Student: The target is a bacterial thioredoxin domain-containing protein, with this sequence: MVRIDFFTKKDAEYSDYMRYIITNTLQEYGGEVTLNQIPENKATEEEISRYGIEVYPTIIVSGDNMDGFEKLEGMTRKADLINVMSMYDKK

The starting design is an 88-residue minibinder: SENEELELRAGINFFSNEQSPKAFAKIKSKEELISLFKKRYDKIVSKFPEFESDLKEFMDKFIKILEENPVTIIYDPEDKTLEIIIKN

The two are predicted to dock like this:
């Protein structure tokens, strides 16, 4: 199952656009996806350190049965998000 | 619908970004509003040309929502806030 952790910051430029991109992508994606939206004030120090969160917004894509993750910082193309999601979609 | 509401909010925030709220205070029609957003779209595409396909899809959906619905523009010059309301 694909996991998306979406790290946002209040008033960060492009966060609303990237939220639109994620939501739009999930509507057309055929697999199961877990979406966690994590505003900066709710992010734990462990999460920030684990993923190296430095830029907002940031999308972390991972899979339940896979090691590692992919980090997509700032504005991200829909096609790139879909491609990364497919790499972590193992059943 | 929730999807139209999300697209509208995202479009308003994205295409009004970096604009003076005063530019919106002079708008008297939906057509003038759309023209202003299209000018911002052109600037944003110039800045991010690799995103043109995604941005065009987003812009087309956003404009369709604005054209299909009554729109009220509320600008508060004291608070420098802009609110765009769609009524069914």
């Amino acid at each position: 199952m694909v996991r998306i952790d979406f790290f946002t910051k209040k008033d960060a430029e492009y966060s609303d656009y990237m939220r639109y991109i994620i939501t739009n992508t999930l509507q057309e994606y055929g697999g199961e996806v877990t979406l966690n939206q994590i505003p900066e004030n709710k992010a734990t120090e462990e999460e920030i350190s684990r993923y190296g969160i430095e830029v907002y917004p940031t999308i972390i894509v991972s899979g339940d049965n896979m090691d590692g993750f992919e980090k997509l910082e700032g504005m991200t193309r829909k096609a790139d998000l879909i491609n990364v999601m497919s790499m972590y979609d193992k059943k | 619908s929730e999807n139209e509401e999300l697209e509208l909010r995202a479009g308003i925030n994205f295409f009004s970004n970096e604009q003076s709220p005063k530019a919106f205070a002079k708008i008297k029609s939906k057509e003038e509003l759309i023209s202003l957003f299209k000018k911002r779209y052109d600037k944003i595409v110039s800045k991010f040309p690799e995103f043109e396909s995604d941005l065009k899809e987003f812009m087309d959906k956003f404009i369709k929502i604005l054209e299909e619905n009554p729109v009220t523009i509320i600008y508060d010059p004291e608070d420098k806030t802009l609110e765009i309301i769609i009524k069914n």

Where do they meet?

Tutor: The binder's first and fourth helices and nearby loops face the target's Glu13 to Gln27 stretch, largely helical, and its Met75 to Lys78 segment. All the structures here are models, so every binding effect is a prediction, not a measurement. We compare each mutant with the reference, the best design so far.

Student: Characterise the outcome of replacing the binder's asparagine 3 with leucine, asparagine 17 with phenylalanine and phenylalanine 58 with leucine.

Tutor: Improved binding is predicted, and this becomes the reference. Leu3 trades a hydrogen bond to target Gln27 for contact with Thr23. Phe17 rests against target Glu13 without the old hydrogen bond. Leu58 still meets target Tyr17 and Tyr20, while binder Asp54 gains contact with target Ile21, and binder Glu57 bonds to target Asn24. The smaller leucine may let the fourth helix settle, but no replacement is isolated.

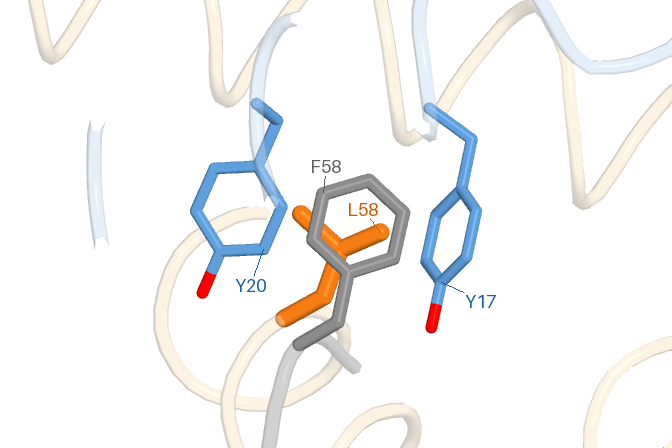
Phenylalanine 58 to leucine, with the old side chain gray, the new one orange, and target Tyr17 and Tyr20 blue. Each close-up shows one of several predicted models, with close polar atoms joined by dashes; a bond that most other predictions lack is treated as absent in the text.

Student: If you tried leucine 55 to alanine, what would you anticipate?

Tutor: A predicted improvement, so we keep it. Alanine gives up leucine's contact with target Tyr17, but binder Asn13 gains contact with target Tyr14 and hydrogen bonds to the backbone of Asp16 and Tyr17. Removing bulk probably lets the first helix seat better.

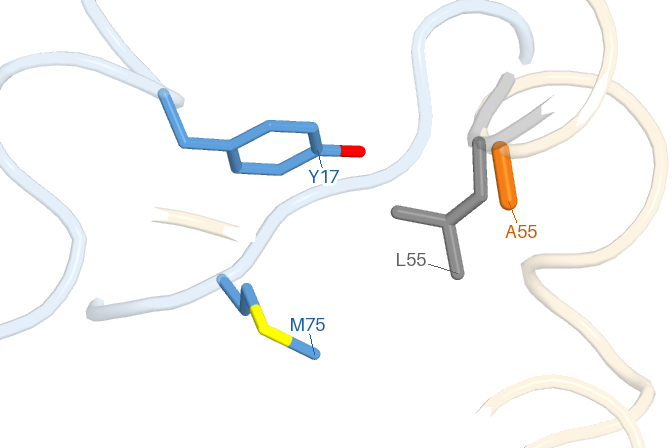
Leucine 55 to alanine, beside target Tyr17 and Met75.

Student: What do arginine 9 to asparagine and serine 53 to glutamate do?

Tutor: They weaken predicted binding greatly, leaving no reliable placement. In the reference, Arg9 forms a salt bridge with target Asp16, and Ser53 has no steady partner. Added negative charge near that aspartate or elsewhere might matter, as might arginine's lost reach, but the cause is unresolved.

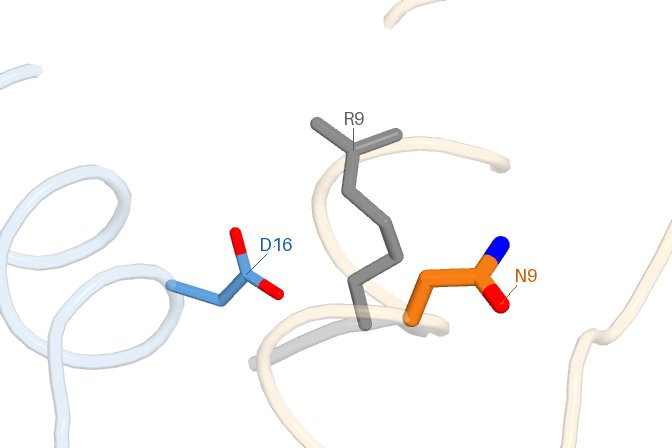
Arginine 9 to asparagine, overlaid on the earlier pose near target Asp16.

Student: So if I introduce leucine 3 to serine and asparagine 13 to leucine, does binding go down?

Tutor: Yes, the prediction drops steeply, and the docking becomes uncertain. Leu3 only grazes the target, whereas Asn13 hydrogen-bonds to the backbone of target Tyr14, Asp16 and Tyr17. Leucine's side chain cannot do that, making it the likelier culprit.

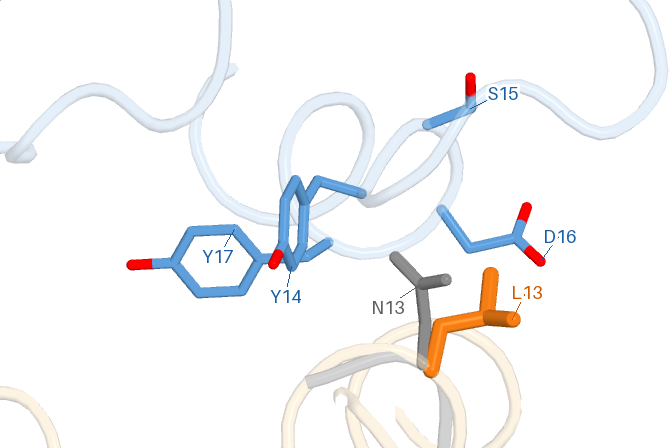
Asparagine 13 to leucine, overlaid on the earlier pose beside target Tyr14 through Tyr17.

Student: Would glutamate 7 to proline, alanine 10 to tyrosine and glutamate 57 to aspartate change binding?

Tutor: Yes, it is predicted to be much weaker, with no dependable arrangement. Glu7 and Ala10 lie against target Tyr20, while Glu57 bonds to target Asn24 and pairs with Lys78. Proline could distort the helix, tyrosine could crowd the interface, and aspartate could fall short of its partners.

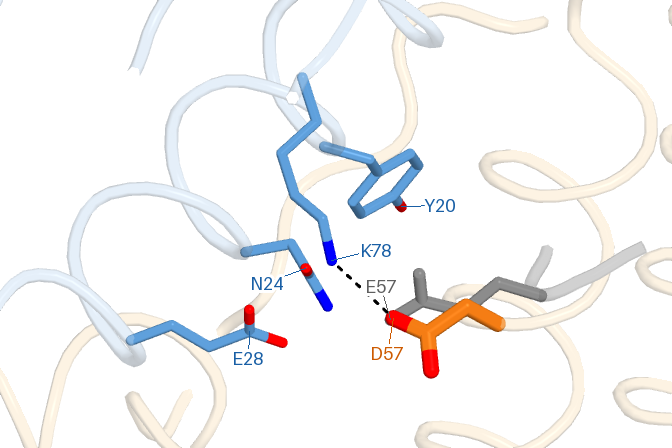
Glutamate 57 to aspartate, near target Tyr20, Asn24 and Lys78.

Student: Characterise glutamate 2 to leucine with glutamate 7 to isoleucine.

Tutor: Improved binding in the model, and both carry forward. Position 2 has no steady contact either way. Ile7 keeps the contact with target Tyr20, and a hydrocarbon plausibly suits that ring better than a carboxylate. Binder Lys61 also gains a hydrogen bond to target Asn24, though binder Phe51 loses target Thr76.

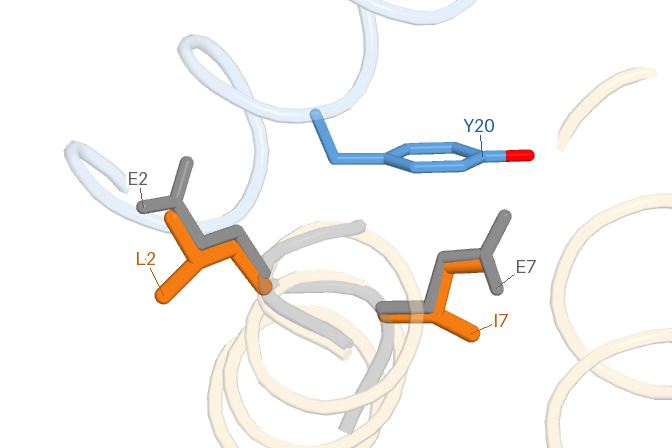
Glutamate 7 to isoleucine and glutamate 2 to leucine, with target Tyr20.

Student: What would you anticipate from phenylalanine 14 to methionine and lysine 61 to arginine?

Tutor: A predicted decline. Met14 keeps phenylalanine's contacts with target Tyr17 and Met75 and adds Tyr14. Arg61 keeps the bond to target Asn24 and adds one to Tyr20. Those gains don't explain the result, though these side chains may fit less snugly.

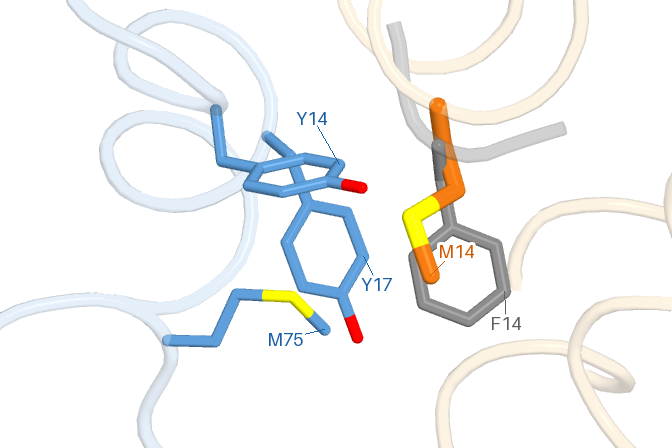
Phenylalanine 14 to methionine, among target Tyr14, Tyr17 and Met75.

Student: What do alanine 10 to glycine and glutamine 19 to valine do?

Tutor: They sharply weaken modelled binding, and the binder shifts. Gly10 loses alanine's contact with target Tyr20, and position 19 has no steady partner before or after. Binder Leu6 leaves target Arg19, Tyr20 and Thr23, while the loop around binder Phe17 finds new contacts. Glycine may both leave a gap and loosen the helix.

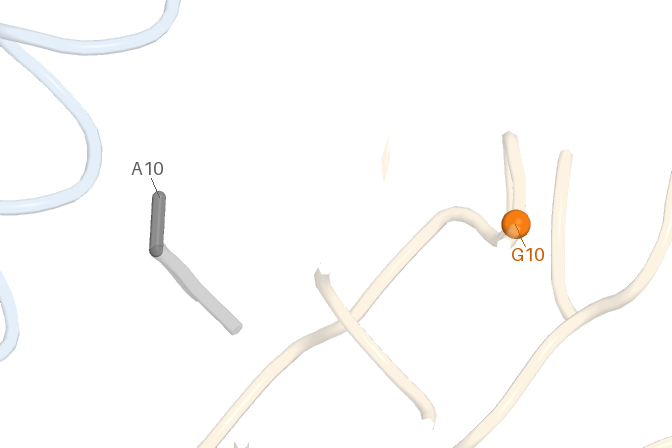
Alanine 10 to glycine, with the old binder overlaid on the new pose and no target residue close enough to draw.

Student: If I introduce phenylalanine 51 to methionine and aspartate 54 to glutamate, does binding go down?

Tutor: Yes, it is expected to drop a long way. Met51 still meets target Met75 and Arg77. Glu54 keeps the hydrogen bond to target Lys78's backbone but trades Ile21 for Arg77, which binder Glu50 no longer touches. The longer acid or the missing ring may spoil a close fit.

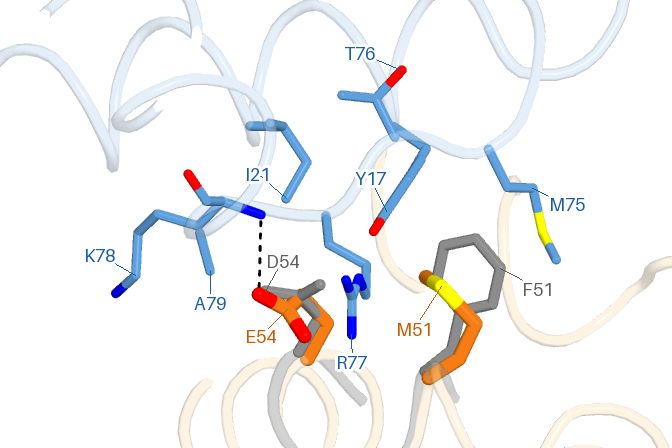
Aspartate 54 to glutamate and phenylalanine 51 to methionine, near target Ile21 and Met75 through Lys78.

Student: Would changing both phenylalanine 14 and glutamate 57 to lysine make any difference?

Tutor: Yes, predicted binding is far weaker, and no convincing complex emerges. Lys14 would put a charge where phenylalanine meets target Tyr17 and Met75. Lys57 would turn attraction to target Lys78 into repulsion. Either could be damaging.

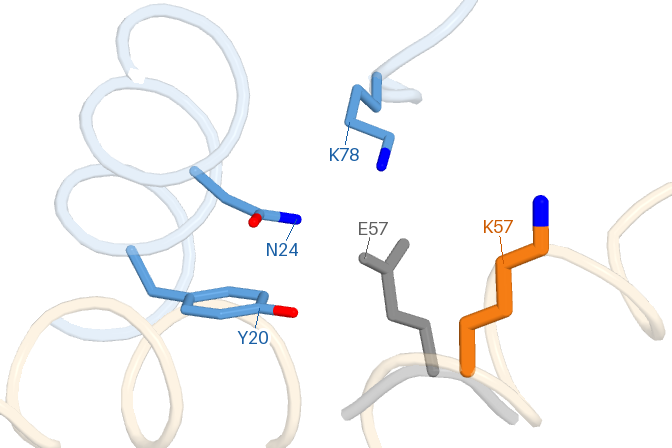
Glutamate 57 to lysine, overlaid on the earlier pose near target Tyr20, Asn24 and Lys78.

Student: Characterise phenylalanine 15 to leucine with isoleucine 44 to methionine.

Tutor: Improved binding is computed, giving a new reference. Neither old residue has a steady target contact, and of the new ones only Met44, in the third helix, brushes target Met75. Binder Asn13 and Phe17 gain contact with target Tyr17, and Asn13 bonds to target Glu13's backbone. Meanwhile binder Arg9 loses its salt bridge, and binder Phe14 loses target Met75. The benefit may come indirectly, through repacking within the binder.

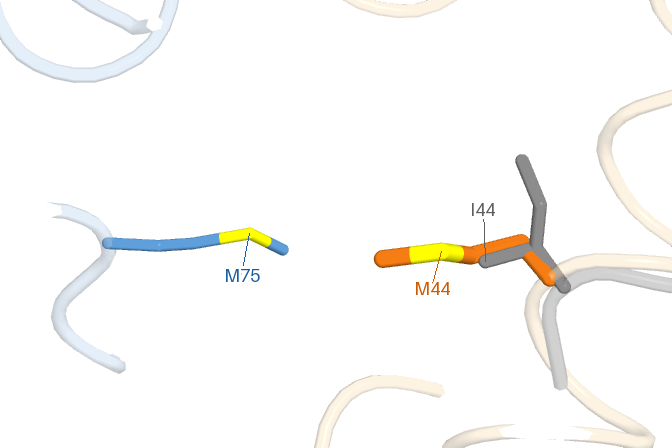
Isoleucine 44 to methionine, beside target Met75.

Student: If you tried phenylalanine 17 to tyrosine and glutamate 57 to phenylalanine, what would you expect?

Tutor: A large predicted decline, with the binder's position unresolved. Phe17 nestles among target Tyr14, Tyr17 and Met75, where an added hydroxyl might not fit. Phe57 can reproduce neither glutamate's hydrogen bond to target Asn24 nor its salt bridge to Lys78.

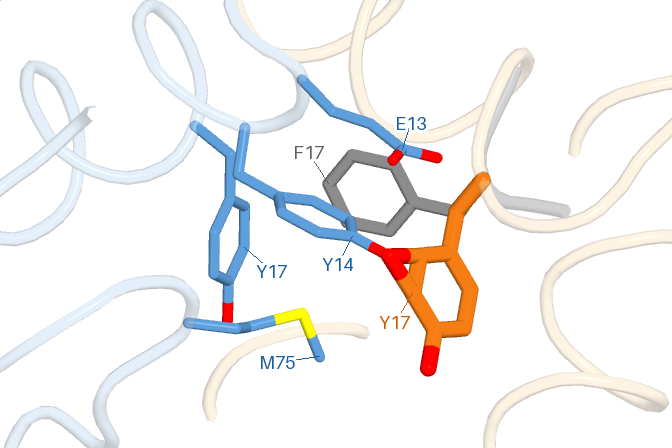
Phenylalanine 17 to tyrosine, near target Glu13, Tyr14, Tyr17 and Met75.

Student: What do methionine 44 to arginine, glutamate 57 to proline and lysine 61 to glutamine do?

Tutor: They greatly weaken binding in the model. Arg44 loses the light touch on target Met75. Pro57 gives up target Asn24 and Lys78, merely skimming Tyr20, and Gln61 switches its hydrogen bond from Asn24 to Tyr20. Losing those polar links probably hurts, and proline may bend the helix.

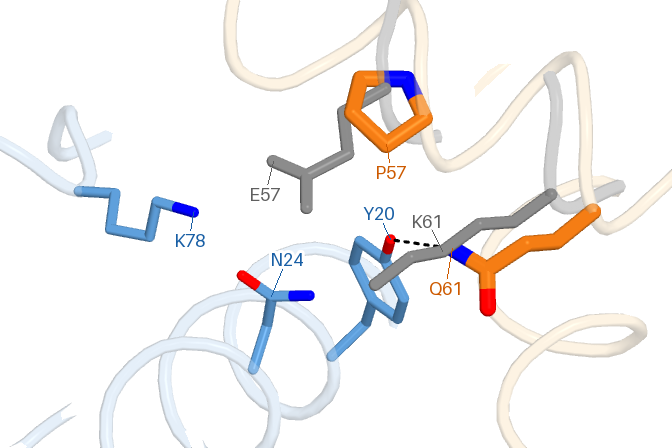
Glutamate 57 to proline and lysine 61 to glutamine, near target Tyr20, Asn24 and Lys78.

Student: If I introduce glutamate 57 to phenylalanine and leucine 58 to glutamate, does binding go down?

Tutor: Yes, the prediction falls heavily, without a trustworthy docking. Moving the acid along by one residue removes target Lys78's partner and would put a charge where leucine covers target Tyr17 and Tyr20. The chemistry looks mismatched at both positions.

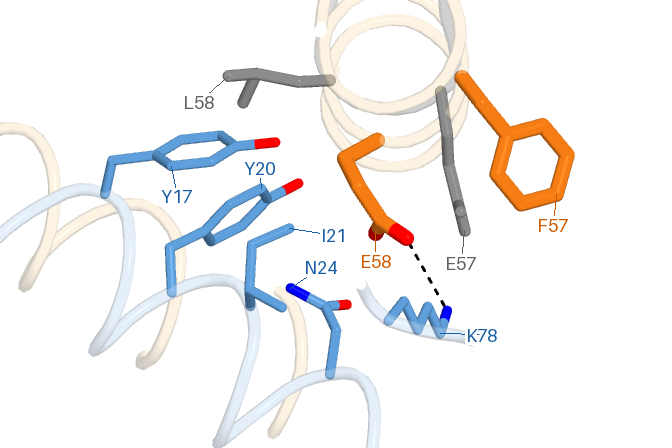
Leucine 58 to glutamate and glutamate 57 to phenylalanine, near target Tyr17, Tyr20, Asn24 and Lys78.

Student: Would changing leucines 6 and 58 to glutamate alter binding?

Tutor: Yes, it is predicted to be much weaker, again with no clear placement. Leu6 lies against target Arg19, Tyr20 and Thr23, and Leu58 meets Tyr20 too. Burying carboxylates around that ring is probably costly, even with Glu57 retained.

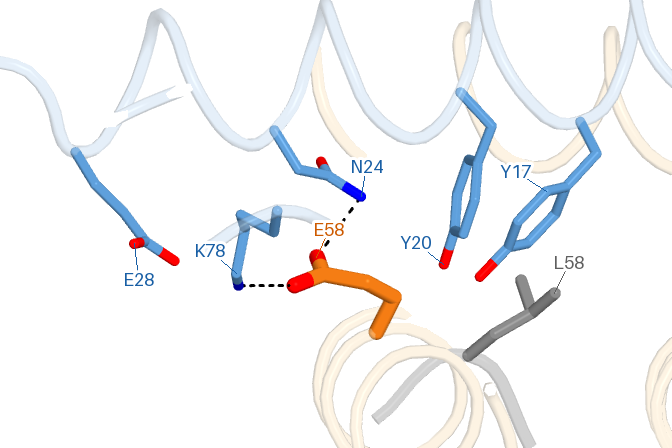
Leucine 58 to glutamate, with target Tyr17, Tyr20, Asn24 and Lys78.

Student: Characterise leucine 3 to asparagine, arginine 9 to serine and asparagine 13 to aspartate.

Tutor: Essentially unchanged predicted binding, so the reference stays. Asn3 loses only faint contacts, and Ser9 adds a hydrogen bond to target Asp16. Asp13 keeps the backbone bonds to target Asp16 and Tyr17, though it loses the one to Glu13 and brings like charges together. Elsewhere, binder Phe14 and Phe17 lose target Tyr17, and binder Lys61 loses target Asn24. Gains and losses may balance, and arginine is evidently dispensable in this combination.

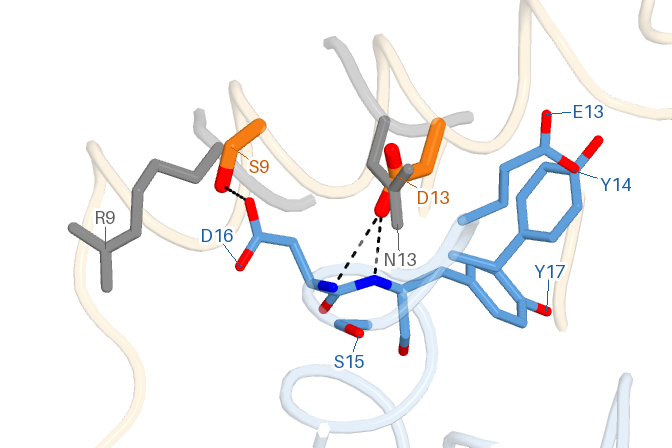
Asparagine 13 to aspartate and arginine 9 to serine, beside target Glu13 through Tyr17.

Student: What would you anticipate from leucine 6 to phenylalanine alone?

Tutor: A steep predicted decline, with no well-defined complex. Leucine fits against target Arg19, Tyr20 and Thr23, and the rigid ring is probably too bulky there. Being hydrophobic seems insufficient without the shape to match.

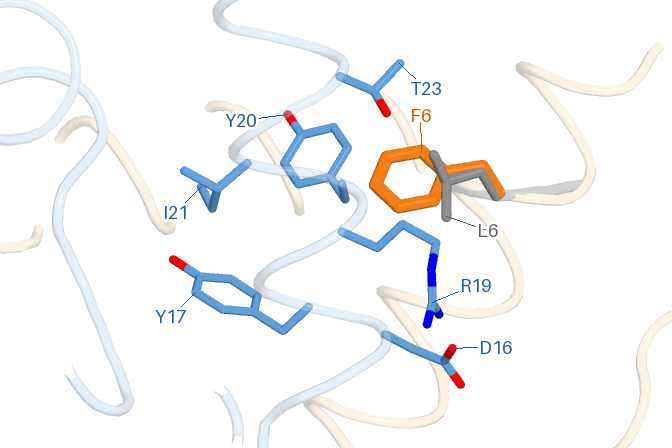
Leucine 6 to phenylalanine, overlaid on the earlier pose near target Arg19, Tyr20 and Thr23.

Student: What do glutamate 18 to alanine and phenylalanine 51 to leucine do?

Tutor: They weaken computed binding severely. Ala18 loses a marginal contact with target Glu13. Leu51 keeps target Met75 but loses Arg77, and binder Asn13 stops resting against target Tyr17. A flat ring may suit the surface across Met75 and Arg77, which would also fit the methionine result, though neither replacement is isolated.

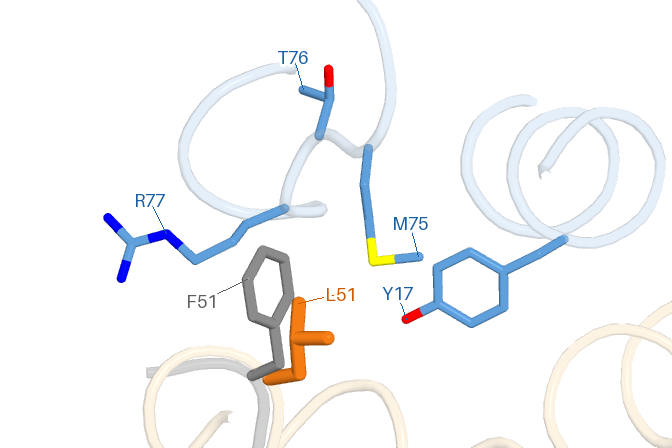
Phenylalanine 51 to leucine, near target Tyr17, Met75, Thr76 and Arg77.

Student: Which design is best overall?

Tutor: The reference that gained Leu15 and Met44, which also carries Leu2, Leu3, Ile7, Phe17, Ala55 and Leu58. Its modelled interface is confident, and it is predicted to bind far better than the start. Its sequence is: SLLEELILRAGINFLSFEQSPKAFAKIKSKEELISLFKKRYDKMVSKFPEFESDAKELMDKFIKILEENPVTIIYDPEDKTLEIIIKN

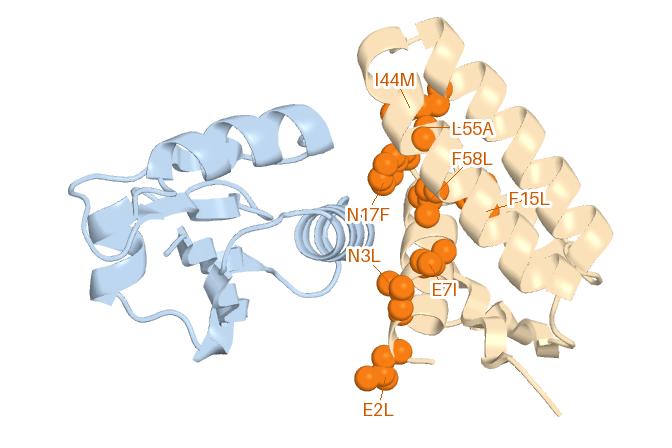
The final complex, with the target pale blue, the binder pale orange, and side chains that differ from the start as orange spheres.

Student: So what does this target want from a binder?

Tutor: The predictions favor closely fitted nonpolar side chains around the target's tyrosines. Binder Leu6, Ile7, Ala10 and Leu58 surround target Tyr20, binder Phe14 and Phe17 meet target Tyr17, and a small residue at 55 seems to leave useful room. Binder Phe51 spans target Met75 and Arg77.

They also favor specific polar partners: a short hydrogen-bonding side chain at binder position 13 for the backbone of target Asp16 and Tyr17, Asp54 for target Lys78's backbone, and Glu57 for target Asn24 and Lys78. Binder positions 3 and 9 look more forgiving.

They disfavor extra bulk at binder position 6, charge at 6, 14 or 58, proline or glycine in the contacting helices, and replacing Glu57. Apart from the alanine at 55 and the phenylalanine at 6, these inferences rest on replacements made in combination.